Side-chain changes in a nanobody against a PadR family regulator

The target is a DNA-binding PadR family transcriptional regulator from Acidobacteriota, possibly a single domain of it.

Target sequence: MSDEVKLSHTAAMILQAVNIGYLYGFSVMELTGLPSGTVYPALRRLERDGLIRSQWEKQSLADEELRPPRKYYKLTRTGERAIVVVLKRYPLLAKLTPASEESLSKELPA

Starting nanobody, numbered sequentially like the target: QVQLVESGGGLVQPGGSLRLSCVDSRSLSWLYVSNWYRQAPGKERELVAALSTLDDATYADSVKGRFTISRDNAKNTVYLQMRDLKPEDTAVYYCNLSGRGRPGSGPWGQGTQVTVSS

Here is the predicted structure of the unmutated complex.
């Protein structure tokens, strides 16, 4: 009962998605299967509560890829502590597949 | 895709200083662990410094107190400030971004040569 984070299962799932590398809204939707009307309000609440923070990508970079700018999210230190509690309460969330880093592509030096 | 470009290497005398820069073309380094590795001729690549997603810095014992890793998000750049350089620091230095808990997993730069000789 002492130190607990009281997140809904939906909010916990979205926080875990960010924890394992799904760093923008569409990727969180793809992982969780949740609609935008659920995901984006949950992301806003998580940020308001200090568990994640966000930054828009630069407009010039989004323009180079002919798409709208993405808003990226990462855990705060409070968010990292909350993940420990979330996974204790919802242990099956630990089984979600971490984001693939293939799109980041490693290029080994010659 | 994220592309990383290192610069700032060169030839320097023992005791000298250099600052390496790693520019991230997608401005995404703040979301990932930012790493500097080095590889001397005939040796395995080794981690030199890392900056966590929360900006906690860690260092190899051989460089503690002499090297400082930092990030300037306005310039999309991760730095390695090297001071009191020694011949043993001679290597190609590589910047790397990785996921939390997955060292070496993300993209690498092409490397920049640092040579410390009298």
């Amino acid at each position: 009962m002492s130190d607990e984070v009281k997140l809904s299962h939906t909010a916990a799932m979205i926080l875990q998605a960010v924890n394992i590398g799904y760093l923008y809204g569409f990727s969180v939707m793809e992982l969780t299967g949740l609609p935008s009307g659920t995901v984006y309000p949950a992301l806003r609440r998580l940020e308001r509560d200090g568990l994640i923070r966000s930054q828009w990508e630069k407009q010039s970079l989004a323009d180079e890829e002919l798409r709208p700018p993405r808003k990226y999210y990462k855990l705060t230190r409070t968010g990292e502590r909350a993940i420990v509690v979330v996974l204790k309460r919802y242990p099956l969330l630990a089984k979600l597949t971490p984001a693939s880093e293939e799109s980041l592509s490693k290029e080994l030096p010659a | 895709q994220v592309q990383l470009v290192e610069s700032g290497g060169g030839l320097v005398q023992p005791g000298g200083s250099l600052r390496l820069s790693c520019v991230d073309s997608r401005s995404l380094s703040w979301l990932y662990v930012s790493n500097w590795y080095r590889q001397a001729p005939g040796k395995e690549r080794e981690l030199v410094a890392a900056l966590s997603t929360l900006d906690d810095a860690t260092y190899a014992d051989s460089v503690k107190g002499r090297f400082t890793i930092s990030r300037d998000n306005a310039k999309n750049t991760v730095y390695l400030q090297m001071r009191d350089l020694k011949p043993e620091d001679t290597a190609v230095y590589y910047c790397n971004l990785s996921g939390r808990g997955r060292p070496g997993s993300g993209p690498w730069g092409q490397g920049t040569q640092v040579t410390v000789s009298s």

All structures and binding effects described here are computed predictions, and none has been measured.

(1) The first candidate applies L28Y to the starting nanobody, which serves as the template, the best design so far. L28, in CDR1, rests against target Y72. Given L28Y, the variant is expected to roughly equal the template in binding the target. The tyrosine lies against target L104 instead, so one hydrophobic contact seems to replace another of similar worth. The template stays.

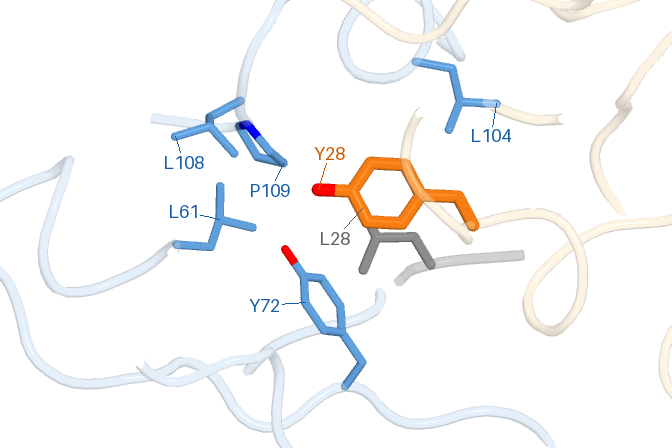
L28Y is shown with target Y72 and L104, with the old side chain in gray, the new one in orange and target residues in blue. These views use one predicted model apiece and draw its polar contacts as dashes; the text follows the consensus of the predictions, so the two can differ.

(2) Y32I/S105G alters a CDR1 tyrosine that contacts target L23 and L104, and a CDR3 serine that only grazes target E101. The double change is predicted to hurt binding severely. No reliable binding geometry emerges, and the pair is dropped. Y32 has more contacts to lose, and the branched isoleucine may fit poorly between the two leucines, but the changes are not separated here.

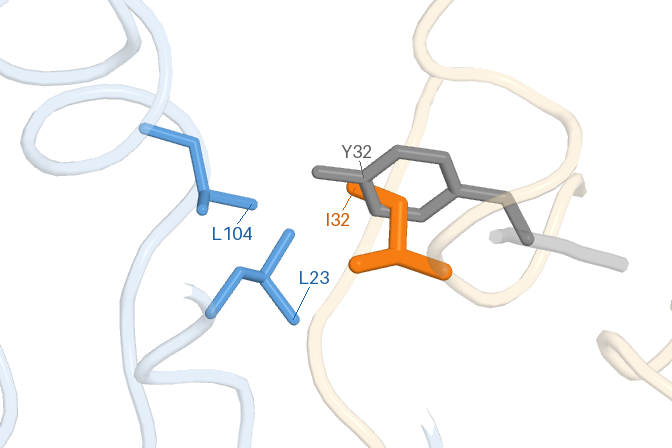
Y32I is shown with target L23 and L104.

(3) R102M replaces a CDR3 arginine that lies against target E101 and forms a salt bridge with it. The variant's predicted affinity stays about level with the template's. Methionine gives up the charge pair and settles on target P98. The new nonpolar contact may compensate, or the salt bridge may contribute little. R102 is retained.

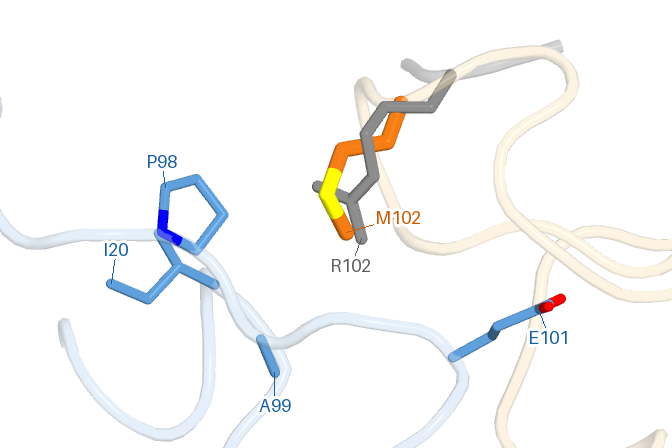
R102M is shown with target P98 and E101.

(4) W30F/L54F changes two loops. W30, in CDR1, covers the target strand residues Q55, Y72 and K74 and hydrogen-bonds to K74 through the backbone, while L54, in CDR2, meets target T76, R77 and E80. In the model, this variant should bind far less tightly than the template. It cannot be placed on the target with confidence and is discarded. The smaller ring at 30 may cover too little surface, or the larger group at 54 may crowd its site.

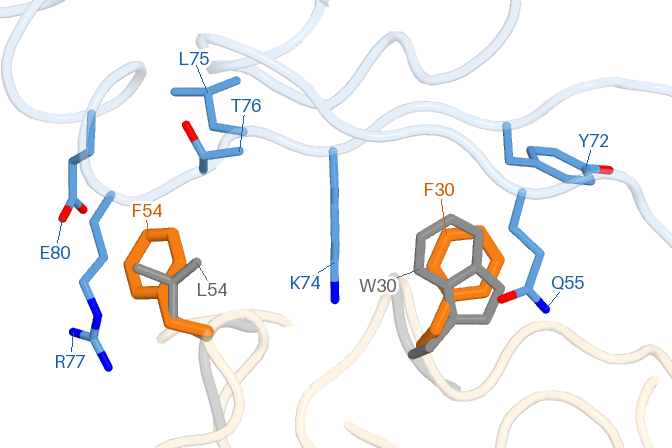
W30F/L54F is shown with target Q55, Y72, K74, T76, R77 and E80.

(5) W30E alone replaces the tryptophan lying across target Q55, Y72 and K74. If the binder undergoes W30E, its complex is predicted to form much less readily. No dependable pose is found. Although glutamate could in principle pair with target K74, the site appears to need the broad indole surface more than a complementary charge. The template keeps W30.

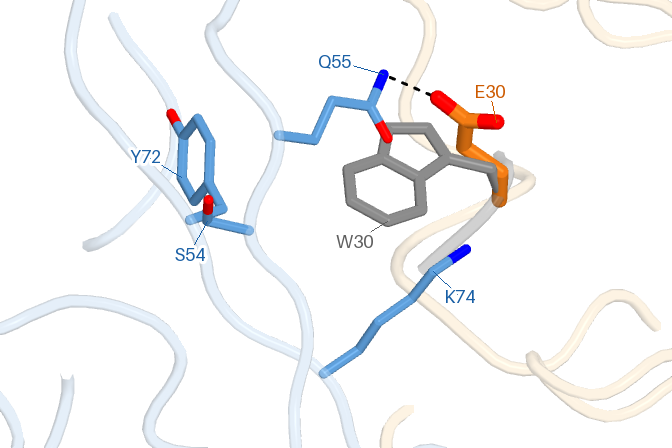
W30E is shown with target Q55, Y72 and K74.

(6) S105Y/P107I enlarges two CDR3 residues that lightly brush target E101 and L104, respectively. Given these changes, the variant is expected to bind about as well as the template. Y105 now packs against target E101 and I107 against target L104. These added contacts may be too peripheral to matter, and neither change is adopted.

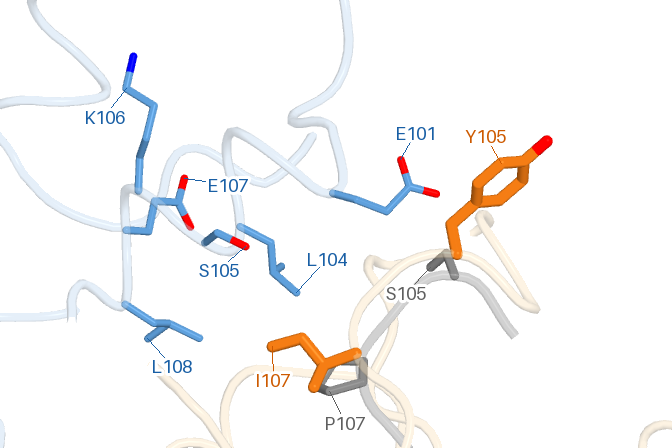
S105Y/P107I is shown with target E101 and L104.

(7) Y32N puts a small amide in place of the ring that contacts target L23 and L104. The change is computed to harm binding greatly. The model yields no trustworthy complex, and Y32 stays. A short polar side chain probably cannot cover the two leucines, and this single change shows that position 32 is sensitive on its own.

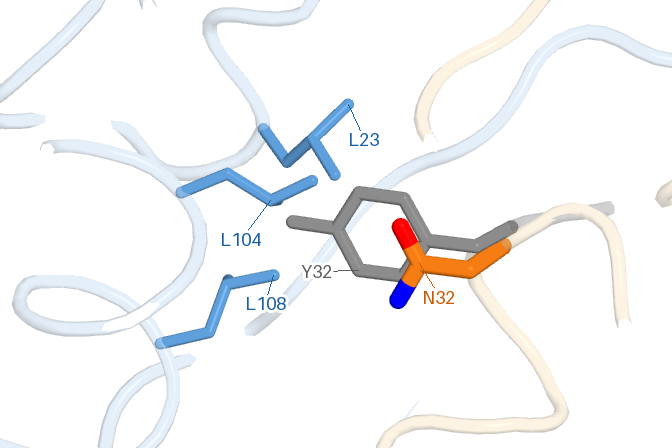
Y32N is shown with target L23 and L104.

(8) L31Y/S105R changes the CDR1 leucine that sits on target L23 and Y72, along with the serine at the fringe of target E101. The variant's predicted affinity sinks below the template's. Y31 keeps both partners and R105 hardly reaches E101, but the binder shifts, and its L28 and W30 both lose contact with target Y72. The bulkier tyrosine may displace its neighbors, although R105 cannot be excluded as a cause. The pair is rejected.

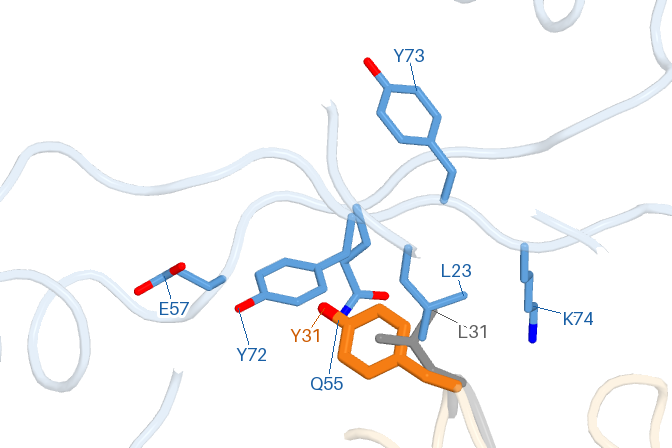
L31Y is shown with target L23 and Y72.

(9) L54H replaces the CDR2 leucine beside target T76, R77 and E80. This variant should, by prediction, bind more tightly than the template. Histidine keeps all three contacts and adds a hydrogen bond to target E80. The binder moves, and its R100 loses a hydrogen bond to the backbone of target N19. A side chain that can both pack and hydrogen-bond probably suits this polar patch better than leucine does. This candidate becomes the template.

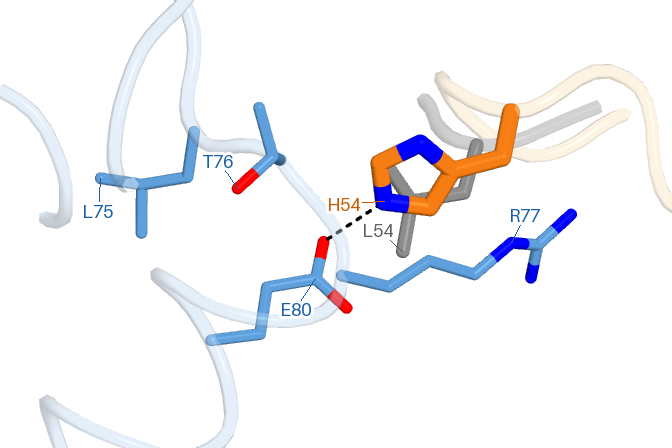
L54H is shown with target T76, R77 and E80.

(10) S27D/L28N changes adjacent CDR1 residues, which touch target K58 and Y72, respectively. With these changes, the complex is predicted to form about as readily as the template's. D27 adds a salt bridge to target K58, while N28 holds no lasting contact. In the shifted pose, binder R102 pairs with target E101, and binder R26 is no longer near the like charge of target R67. The electrostatic gains may just offset the lost leucine contact. The template is unchanged.

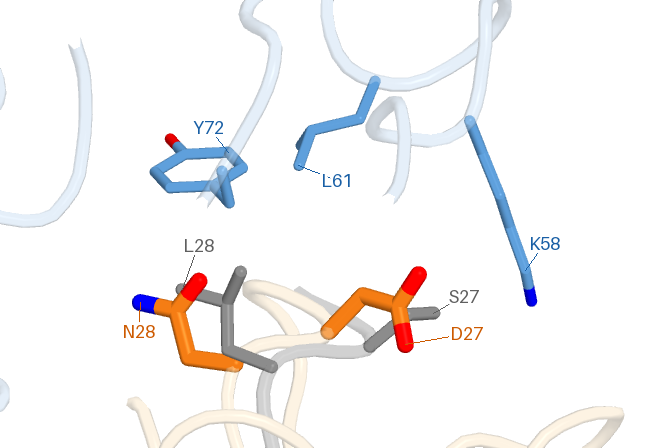
S27D/L28N is shown with target K58 and Y72.

(11) R26K/G99F alters a CDR1 arginine, which bridges to target E65 but lies close to target R67, and a CDR3 glycine with no stable target contact. Given R26K/G99F, the variant is expected to surpass the template in binding. K26 keeps the salt bridge, touches target L61 and avoids the close approach to R67. F99 nestles among target G21, A99, S100 and L104. The pose adjusts, and binder framework residue A74 gains a backbone hydrogen bond to target K58. Filling unused space with a ring is a plausible source of the gain, though the two changes arrive together. Both enter the template.

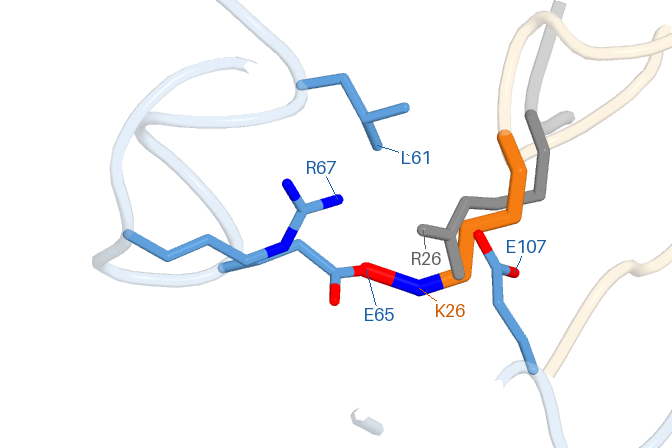
R26K is shown with target L61, E65 and R67.

(12) W30Q/S105R replaces the tryptophan on target Q55, Y72 and K74, and a serine that now has no persistent partner. The pair is predicted to hurt binding badly. Q30 retains only target Q55, losing Y72, K74 and the backbone hydrogen bond. R105 reaches target E101, while binder F99 loses target S100. In keeping with candidate 5, removal of the indole is the likelier cause. Neither change is kept.

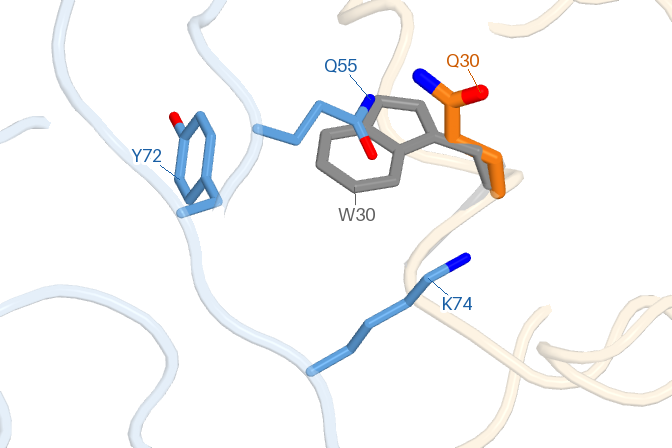
W30Q is shown with target Q55, Y72 and K74.

(13) T53A/G106H changes a CDR2 threonine with a backbone hydrogen bond to target K74, and a CDR3 glycine that skims target E101. The variant's computed affinity falls below the template's. A53 preserves the bond, H106 packs against and hydrogen-bonds to target E101, and binder H54 gains a backbone bond to target R77. However, binder F99 trades target A99 and S100 for N19 and I20, and binder K26 leaves target L61. The repositioning of F99 may outweigh the new bonds, but the contacts give no clear answer. The template stands.

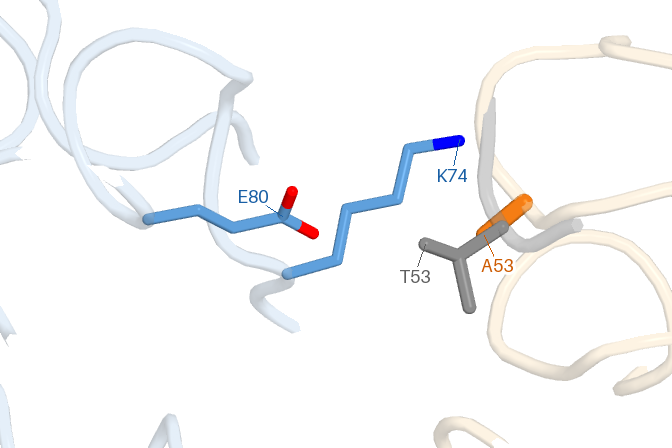
T53A is shown with target K74 and E80.

(14) R102Q replaces an arginine that, in the current template, rests on target P98 and hydrogen-bonds to the backbone of target I20 and A99. This variant should bind far less tightly than the template, according to the model. Glutamine makes neither bond and only grazes P98, and binder A74 loses its bond to target K58. The shorter side chain probably cannot span the two backbone sites. Methionine was tolerated in candidate 3, but the arginine had not yet taken on this role. R102 remains.

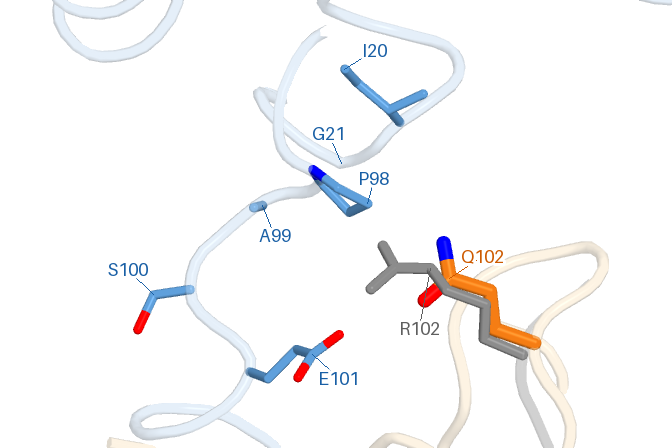
R102Q is shown with target I20, P98 and A99.

(15) L31Q/Y32L changes the two CDR1 residues that share target L23, with L31 also touching target Y72 and Y32 touching target L104. If the binder undergoes L31Q/Y32L, its complex is predicted to form more readily. Both new residues keep those partners. Binder L28 adds target L104 and binder W30 extends onto target R53 and S54, while binder K26 loses target L61. The pair may let the loop seat more closely. Leucine at 32 is greasier than asparagine and branches farther from the backbone than isoleucine, which may explain why it is accommodated, but neither change can be credited alone. Both are carried forward.

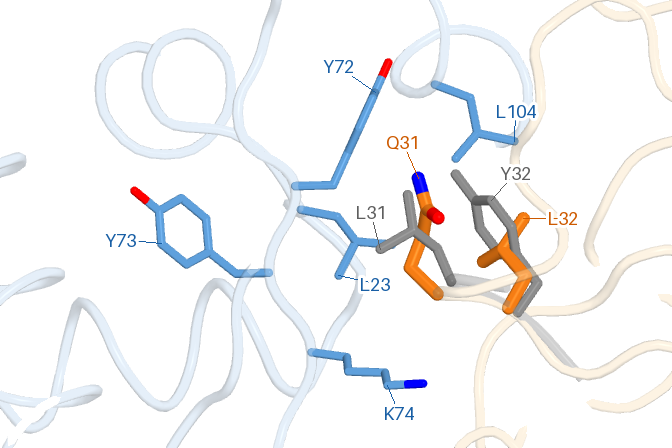
L31Q/Y32L is shown with target L23, Y72 and L104.

(16) L28K replaces a leucine that now contacts both target Y72 and L104. Given L28K, the variant is expected to fall short of the template in binding. Lysine makes only glancing contact with either residue. New hydrogen bonds, from binder W30 to target Q55 and from binder Q31 to the backbone of target L23 and Y73, apparently do not compensate. Position 28 was permissive earlier, but it now seems to benefit from a nonpolar group spanning both partners. L28 stays.

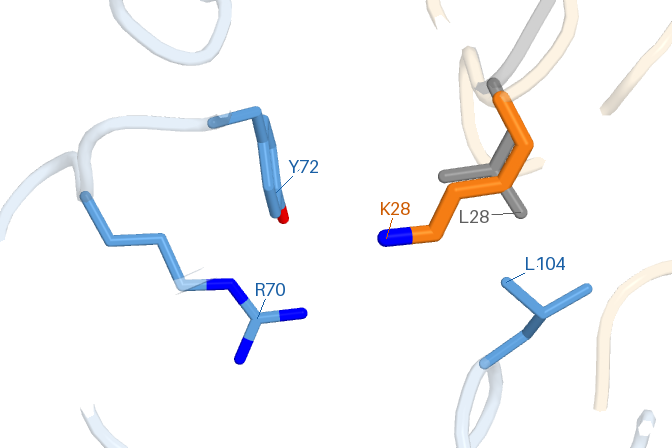
L28K is shown with target Y72 and L104.

(17) W30T/R102L replaces the tryptophan spread over target R53 to Q55 and Y72 to K74, and the arginine that contacts target P98 and bonds to the backbone of target I20 and A99. The double change is predicted to weaken binding drastically. No convincing pose remains, and the candidate is set aside. Threonine lacks the indole's area and leucine has no side-chain hydrogen-bond donor, so either loss could be enough, as candidates 5 and 14 suggest.

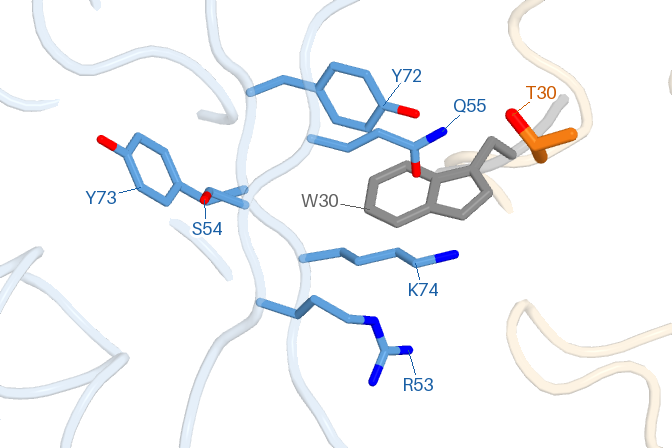
W30T is shown with target R53, S54, Q55, Y72, Y73 and K74.

(18) L28I/F99L changes the leucine on target Y72 and L104, and the phenylalanine among target G21, A99, S100 and L104. The variant's predicted affinity drops far below the template's. I28 keeps only a faint contact with target L104, and L99 touches just target I20 and L104. Binder R102 loses both backbone bonds, and binder V2 leaves target L104. Shape seems to matter beyond hydrophobicity, and the ring at 99 may help position R102, though the two effects are not separated. The template is retained.

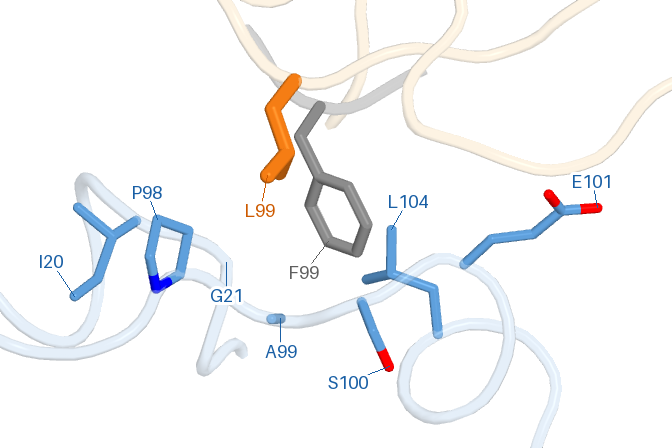
F99L is shown with target I20, G21, A99, S100 and L104.

(19) K26R restores the original arginine in place of the lysine that bridges to target E65. In the model, the variant should bind about as well as the template. R26 keeps the salt bridge, and its nearness to the like charges of target R67 and R70 has little apparent cost. This suggests that G99F supplied most of the gain in candidate 11, although the background has since changed. K26 is kept.

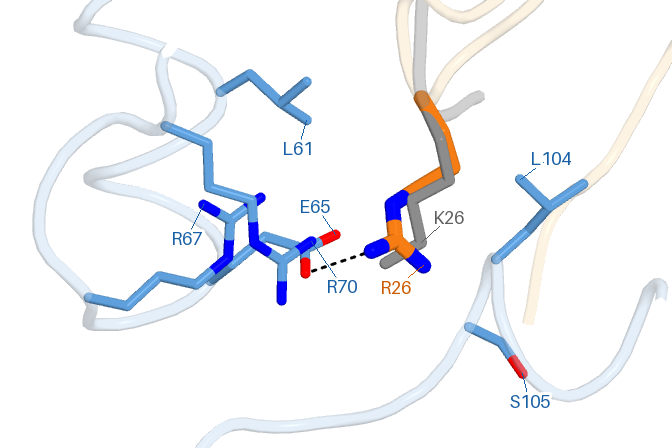
K26R is shown with target E65, R67 and R70.

The best design is candidate 15, which carries R26K/L31Q/Y32L/L54H/G99F. It is predicted to bind far better than the starting nanobody, and its interface is modelled with confidence.

Final sequence: QVQLVESGGGLVQPGGSLRLSCVDSKSLSWQLVSNWYRQAPGKERELVAALSTHDDATYADSVKGRFTISRDNAKNTVYLQMRDLKPEDTAVYYCNLSFRGRPGSGPWGQGTQVTVSS

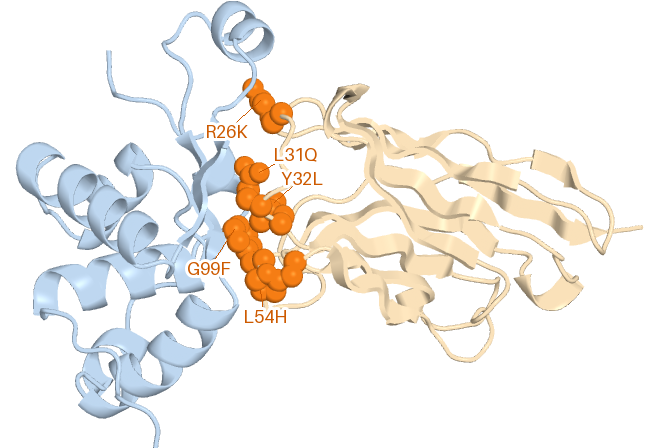
The final complex is shown with the target in pale blue, the binder in pale orange and the side chains that differ from the start as orange spheres.

The predictions favor a binder whose CDR1 covers the target's strands and the nearby L23 and L104. Tryptophan at binder position 30 appears central, since every candidate lacking it fares far worse. Around it, the preferred arrangement is leucine at 28 and the pairing of glutamine at 31 with leucine at 32. In CDR3, the models favor phenylalanine at 99 against target G21, A99, S100 and L104, together with arginine at 102 to reach the target backbone.

The target's charged patches are predicted to suit polar partners. Histidine at binder position 54 hydrogen-bonds to target E80, and either lysine or arginine at 26 pairs with target E65. Binder D56 and R100 form salt bridges with target R77 and E80, respectively, although neither position is varied.

The predictions argue against replacing W30, placing asparagine at 32, or, once the interface has taken its final shape, using lysine at 28 or glutamine at 102. Tyrosine at 31, isoleucine at 28 or 32 and leucine at 99 are also suspect, though each is seen only in a pair. No candidate with larger side chains at binder positions 105 to 107 improves predicted binding, so extra contacts there appear less valuable than preserving the fit of W30, F99 and R102.